How does a small protein hold on to a surface rich in carboxylates, amides and exposed backbone? Water already satisfies such groups, so a binder must replace the hydrogen bonds it displaces while fitting against the nonpolar atoms between them. That is the problem posed by this site on a DUF3795 domain-containing protein from a Bacteroidales bacterium.

Target sequence: MNSYSEILNKLGPCGLNCSKCFAFANGDIKELSSELKKSLGNFDIYAERFIELLNKPVFKKFPDFKVMLNHFATVKCKGCRNDECKLFSACKVKQCSKDHNVDFCFQCAEFPCNKHGFDEHLAKRWITIQNKMEDNGVEVYYNEIRDLPRY

Starting 94-residue minibinder: NSLMKEFIEFALSFNSEELKRKVRNIIKDFENFQAPKDPEAKALLMAKVIARVVEKEFEKKGKEVYSDEEMKRFRELLKELLKELKERIRRKKQ

In silico complex, binder last:
């Protein structure tokens, strides 16, 4: 079971799970991409050969896949508490949570508010997450979502 | 702080098991709360969050679980508690 302080390293102030974010340097996507990159080795050379040897044109797509894989394997975000959001540049939650001296938005006296900077879709997700944490507690909430994809 | 204890006991006295559960969860989260580090500032935020949850429950269930008089007394107790906590925070900054 994760302690509250461990959960703060995983969840941003908005409640989204940094461990499952594509941009997080310590996230699952980066870790898995790095492992896959190691396992593939020199596959780009063999992918060219497999086009003809296996009559499989899907291997023509490997260079584009490698670009994306390398992107995931080299992300550097330190998490939404320590870096600006790489997904939503208009996000104001990191600074707002520091200004109001709270760990999560639901712990702020002004919650719910419109100060987050989110579009309509993300704001709806945000309010749902914050209400779940308020209703069930941070540890129970995290245990429910810890293994779910962010996307 | 005896005023904080009285406030929490009042919040837990309302006739709603769901409300009691939410209040207990809030207390547990705030015991572990990393920001703010000042105990009085932490208590001030906790009281405000508990009050918001109580007000939400009152809006949904109204007099089924508590009276207007009970809510008035709850709000008065909250006001006294926030005043006390704000004064203690102010003194620490001097």
């Amino acid at each position: 079971m994760n302690s509250y302080s461990e959960i703060l390293n995983k969840l941003g102030p908005c409640g989204l799970n940094c461990s499952k974010c594509f941009a997080f340097a310590n996230g699952d996507i980066k870790e898995l991409s790095s492992e896959l990159k190691k396992s593939l080795g020199n596959f780009d050379i063999y992918a060219e050969r497999f086009i003809e040897l296996l009559n499989k044109p899907v291997f023509k797509k490997f260079p584009d896949f490698k670009v994306m894989l390398n992107h995931f394997a080299t992300v550097k975000c330190k998490g939404c508490r320590n870096d600006e959001c790489k997904l939503f540049s208009a996000c104001k939650v990191k600074q707002c949570s520091k200004d109001h001296n709270v760990d999560f938005c639901f712990q702020c006296a002004e919650f719910p508010c419109n100060k987050h900077g989110f579009d309509e879709h993300l704001a709806k997700r945000w309010i749902t997450i914050q209400n779940k944490m308020e209703d069930n507690g941070v540890e129970v909430y995290y245990n429910e979502i810890r293994d779910l994809p962010r996307y | 702080n005896s005023l904080m204890k009285e406030f929490i006991e009042f919040a837990l006295s309302f006739n709603s098991e769901e409300l009691k559960r939410k209040v207990r969860n809030i207390i547990k989260d705030f015991e572990n709360f990393q920001a703010p580090k000042d105990p009085e500032a932490k208590a001030l935020l906790m009281a405000k969050v508990i009050a918001r949850v109580v007000e939400k429950e009152f809006e949904k269930k109204g007099k089924e679980v508590y009276s207007d008089e009970e809510m008035k007394r709850f709000r008065e107790l909250l006001k006294e508690l926030l005043k006390e906590l704000k004064e203690r925070i102010r003194r620490k900054k001097q």

All structures and outcomes here are computed, and none has been checked by experiment. The binder meets the target through helix 2, helix 3 and the loop between them. Each variant carries substitutions in the binder and is compared with the reference, the best design so far.

What does p.Phe33Lys/p.Gln34Lys do in the binder's loop?

Prediction: The modelled interface improves greatly, and this variant becomes the reference. Phe33 lies against target Val102, Asp103 and Gln107. Lys33 still rests on Val102 and Gln107 and adds a hydrogen bond to the Asn101 backbone, which a phenyl ring cannot make. Lys34 gives up glutamine's contact with target Leu8 and its backbone bond to Asp103, while binder Leu45 gains contact with target Cys108. The new bond may help, but neither substitution can be credited alone.

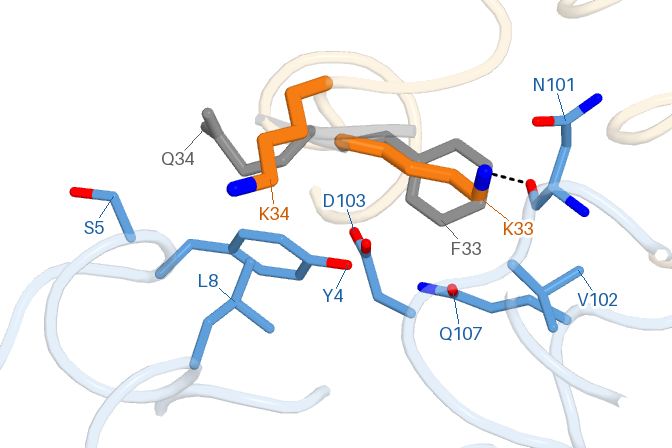
Close-up of p.Phe33Lys/p.Gln34Lys near target Asn101, Val102, Asp103 and Gln107, with old side chains gray, new ones orange and target residues blue. These views use one predicted model apiece and draw its polar contacts as dashes; a bond that most other predictions lack is treated as absent in the text.

How does helix 2 respond to p.Asn25Arg/p.Asp29Glu?

Prediction: The pair is expected to destabilize the complex strongly. Both longer side chains keep the old contacts, including bonds to the target backbone at Asp135, Asn136 and Val138. Elsewhere, binder Arg21 loses its bond to target Asp135, Lys28 its salt bridge to Glu139, and Lys33 its contact with Val102. The extra length may push neighbouring residues out of place.

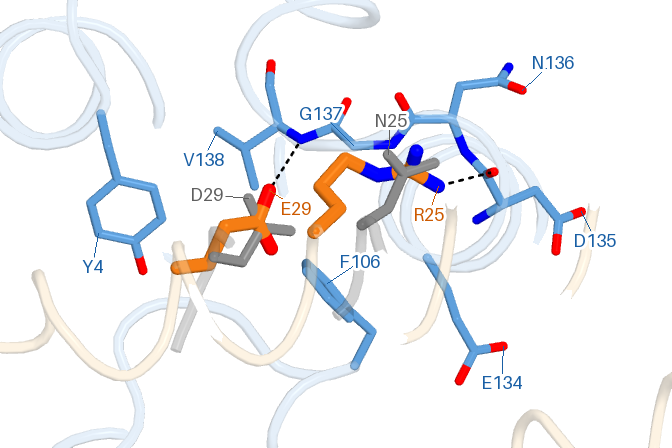
p.Asn25Arg/p.Asp29Glu beside target Tyr4, Asp135, Asn136 and Val138.

What follows from p.Lys22Leu/p.Lys56Arg, in helices 2 and 3?

Prediction: The modelled interface deteriorates sharply. Leu22 still touches target Asp135 but cannot form lysine's salt bridge. Arg56 keeps the bridge to Glu134 and adds one to Asp135, while binder Leu45 leaves target Ala109. Placing a hydrocarbon against a carboxylate may be the cost, though the two effects are not separated.

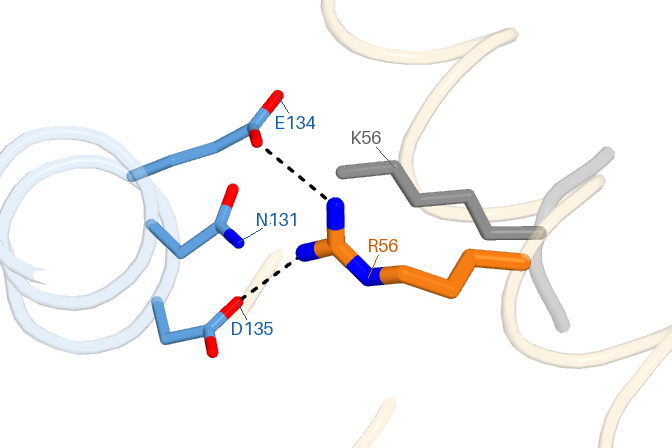
p.Lys56Arg with target Asn131, Glu134 and Asp135.

What is the effect of p.Asn32Gly at the end of helix 2?

Prediction: A large deterioration follows, and the model finds no reliable binding arrangement. Asn32 rests against target Tyr4. Glycine has no side chain to offer that ring and makes the backbone more flexible, and either change could be responsible.

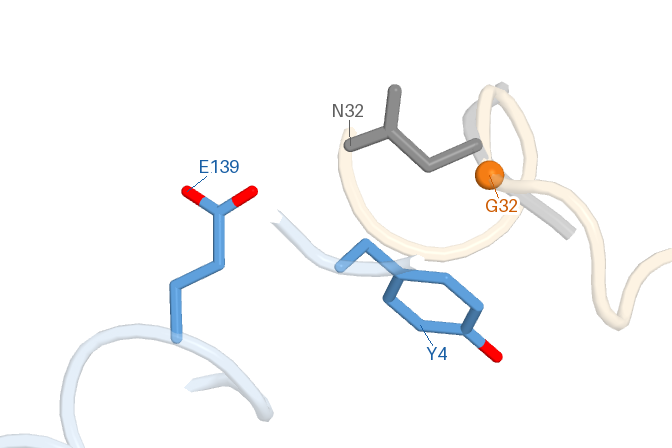
p.Asn32Gly overlaid on the reference pose, near target Tyr4 and Glu139.

How does p.Lys22Arg compare with the reference?

Prediction: The modelled interface is essentially unchanged, so lysine stays. Arg22 keeps the salt bridge to target Asp135 without lysine's close packing, and binder Leu45 loses touch with target Cys108 and Ala109. Together with the leucine variant, this suggests that charge matters more than shape at position 22.

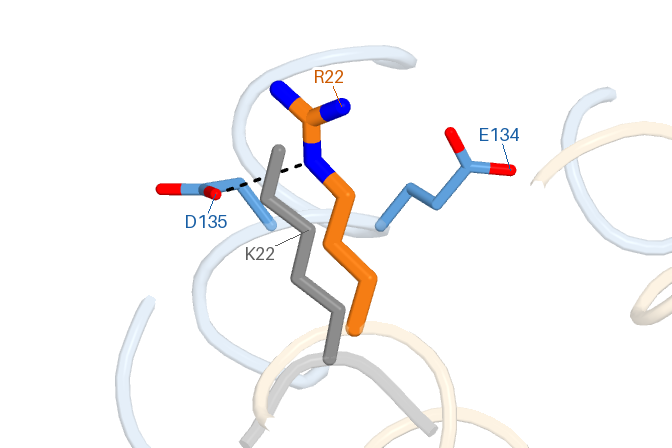
p.Lys22Arg beside target Glu134 and Asp135.

What happens with p.Asp29Val/p.Arg52His?

Prediction: Severe destabilization is predicted, leaving the binder's placement uncertain. In the reference, Asp29 bonds to the target's Val138 backbone, which valine's side chain cannot do. Arg52, in helix 3, bonds to the backbone of target Phe106, Cys108 and Phe111, lies against Phe111 and pairs with Glu134. Histidine, shorter and mostly neutral, is unlikely to span that network. Either loss could suffice.

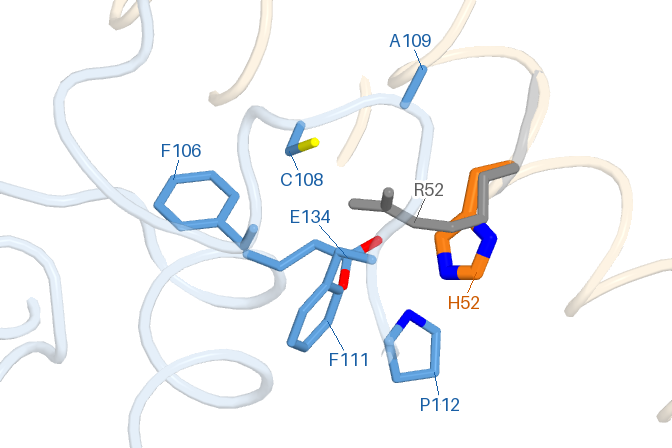
p.Arg52His overlaid on the reference pose, among target Phe106, Cys108, Phe111 and Glu134.

And what of p.Asp29Ala on its own?

Prediction: The modelled interface deteriorates markedly. Asp29 nestles against target Tyr4 and Val138 and bonds to the latter's backbone, whereas Ala29 only grazes Tyr4 and Gln107. Binder Val49 gains contact with target Cys108, but Asn25 loses Asn136 and Lys28 loses Glu139. Aspartate therefore appears to hold this stretch of helix 2 in position.

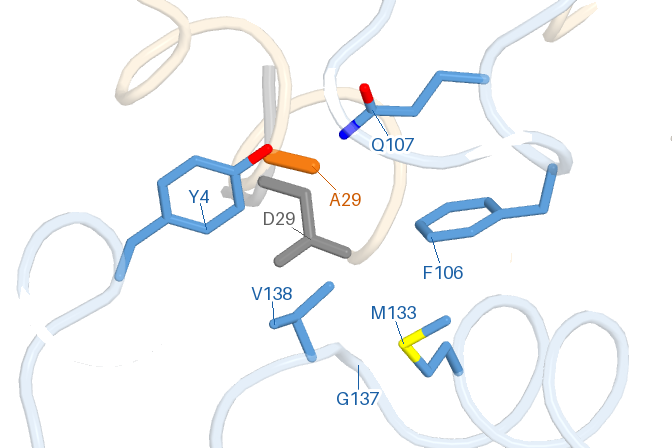
p.Asp29Ala near target Tyr4, Gln107 and Val138.

What comes of p.Phe30Trp/p.Lys56Pro?

Prediction: These substitutions are predicted to destabilize the complex greatly, and no dependable pose emerges. In the reference, Phe30 of helix 2 leans on target Gln107 and Lys56 pairs with Glu134. Tryptophan may crowd the former contact, while proline removes the charge and could distort helix 3.

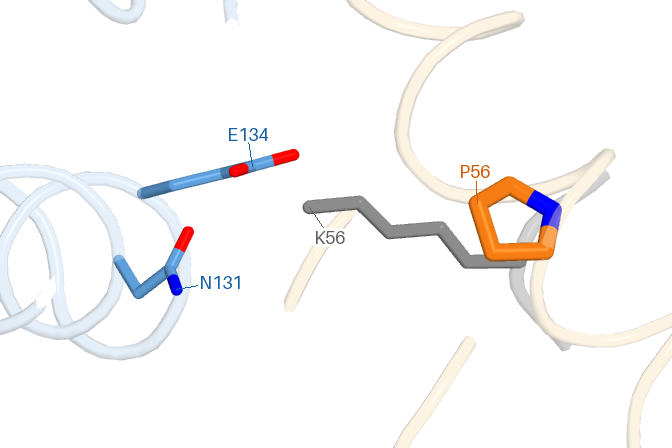
p.Lys56Pro overlaid on the reference pose, near target Asn131 and Glu134.

Where does p.Lys28Arg leave helix 2?

Prediction: The modelled interface holds about steady, and the reference is kept. Arginine forms the same salt bridge to target Glu139 as lysine, so either positive side chain seems to serve.

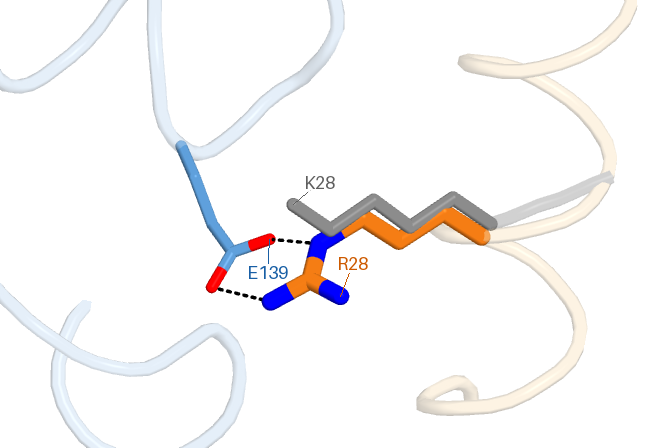
p.Lys28Arg with target Glu139.

How does the binder fare with p.Phe30Leu/p.Lys56Tyr?

Prediction: The deterioration is large, with no trustworthy placement of the binder. Leucine offers target Gln107 less surface than phenylalanine does, and tyrosine cannot form lysine's salt bridge to Glu134. Positions 30 and 56 again change together, so their shares remain unknown.

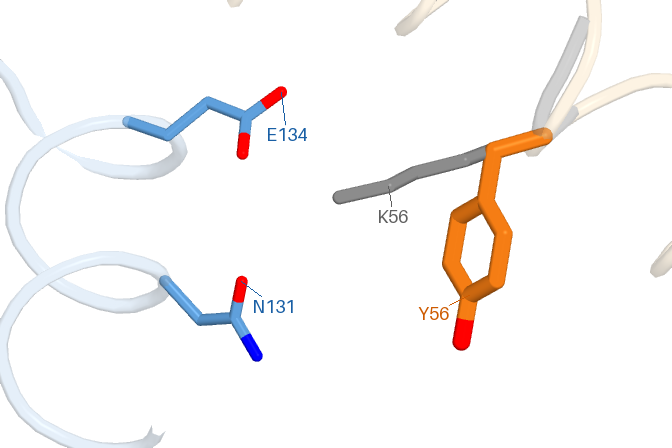
p.Lys56Tyr overlaid on the reference pose, near target Asn131 and Glu134.

What does p.Leu45Phe do in helix 3?

Prediction: It is expected to destabilize the complex substantially. Leu45 touches target Cys108 and Ala109, whereas Phe45 lies against Asn101 and Val102. The binder's loop already uses those residues, so the rigid ring may intrude on that fit.

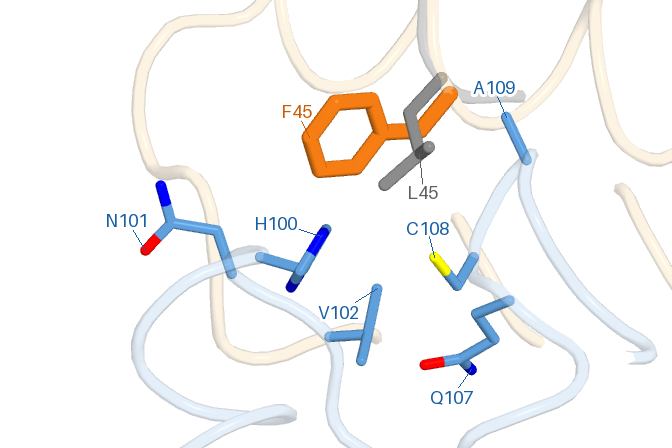
p.Leu45Phe among target Asn101, Val102, Cys108 and Ala109.

What results from p.Pro36Ile/p.Arg52Leu?

Prediction: The modelled interface deteriorates severely, and its geometry becomes uncertain. Pro36 stiffens the binder's loop and touches target Asn101, while isoleucine allows more motion. Leucine can reproduce neither Arg52's bonds to the target backbone nor its salt bridge to Glu134. That loss is a plausible cause, though it is not isolated.

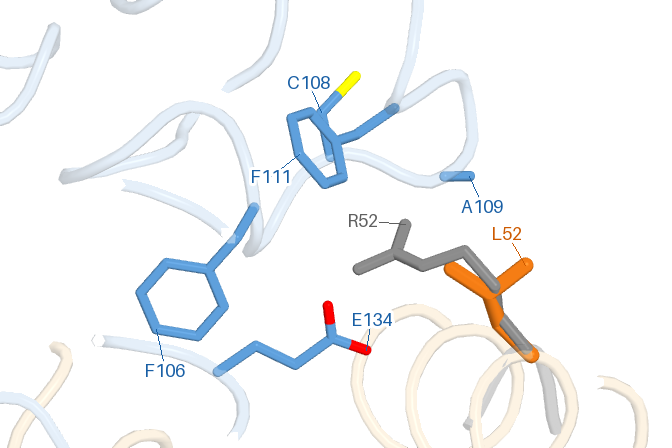
p.Arg52Leu overlaid on the reference pose, among target Phe106, Cys108, Phe111 and Glu134.

How does the loop take p.Lys33Arg?

Prediction: Strong destabilization is predicted. Arg33 keeps lysine's contacts with target Asn101, Val102 and Gln107, and adds contact with Tyr4 and a salt bridge to Asp103. Binder Leu45 loses target Cys108 and Ala109, but that also happens with p.Lys22Arg at no evident cost. The contacts do not explain this result.

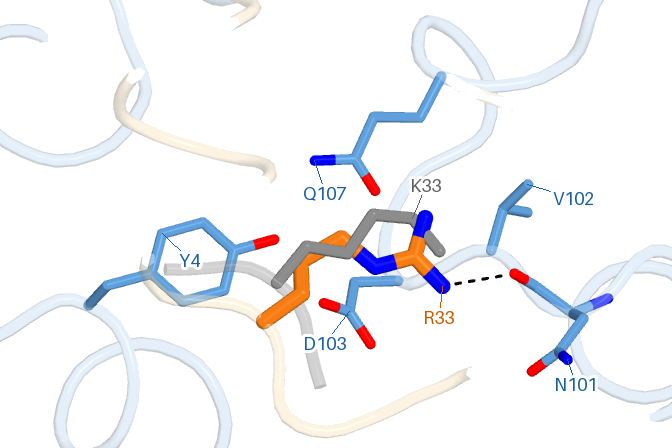
p.Lys33Arg with target Tyr4, Asn101, Val102, Asp103 and Gln107.

What does p.Lys48His change in helix 3?

Prediction: The modelled interface improves, and this variant becomes the reference. Histidine rests against target Ala109 as lysine does, while binder Leu45 leaves Cys108 and Ala109. A compact, mostly neutral ring may suit a small nonpolar neighbour, but no new contact accounts for the gain.

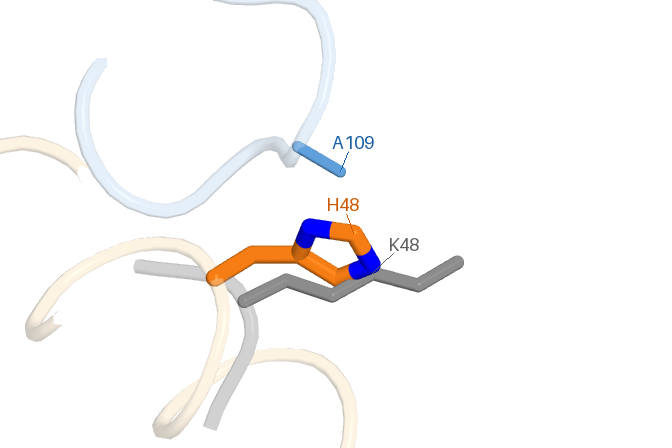
p.Lys48His beside target Ala109.

What is the outcome of p.Lys34Arg/p.Arg52Met?

Prediction: The modelled interface deteriorates greatly, with no credible pose. Lys34, in the loop, has no consistent target contact to lose. Methionine approaches arginine in length but lacks the charge and hydrogen-bond donors that engage target Glu134 and the nearby backbone. Position 52 is thus the likelier cause, although it never changes alone.

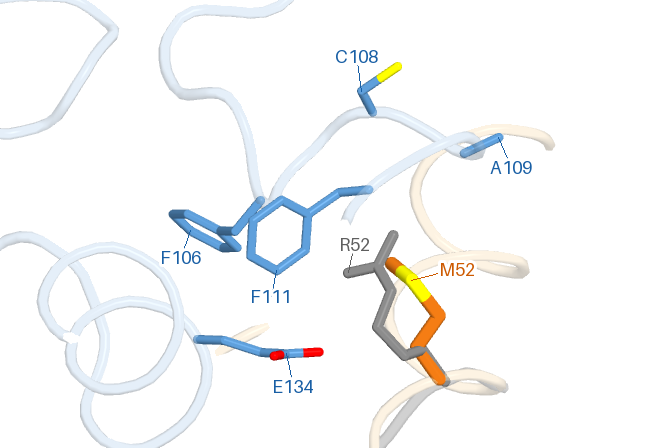
p.Arg52Met overlaid on the reference pose, among target Phe106, Cys108, Phe111 and Glu134.

The best design overall carries p.Phe33Lys/p.Gln34Lys/p.Lys48His. Its interface is modelled with confidence and is greatly improved over the starting one.

Final sequence: NSLMKEFIEFALSFNSEELKRKVRNIIKDFENKKAPKDPEAKALLMAHVIARVVEKEFEKKGKEVYSDEEMKRFRELLKELLKELKERIRRKKQ

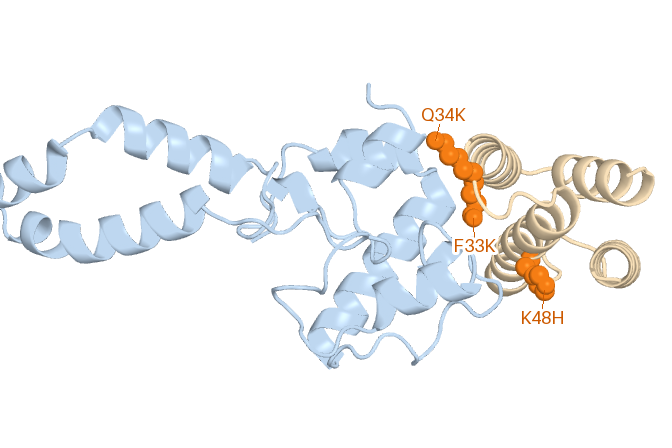
The whole final complex, with the target pale blue, the binder pale orange and side chains that differ from the start as orange spheres.

For this target, the predictions favor polar side chains of the right length reaching its exposed backbone. Binder Arg52 serves target Phe106, Cys108 and Phe111, Asp29 serves Val138, Lys33 serves Asn101, and Arg21 and Asn25 serve Asp135 and Asn136. They also favor positive charges facing the target's carboxylates: lysine or arginine at 22 for Asp135 and at 28 for Glu139, with Arg52 and Lys56 for Glu134. Binder Asn32 against target Tyr4, Phe30 against Gln107, Pro36 against Asn101 and His48 against Ala109 complete the fit.

Single substitutions argue against alanine at 29, glycine at 32, arginine at 33 and phenylalanine at 45. Paired ones caution, less directly, against removing the charge at 22, 52 or 56, lengthening 25 and 29 together, or replacing Phe30 or Pro36. An added salt bridge does not by itself ensure a more stable predicted complex.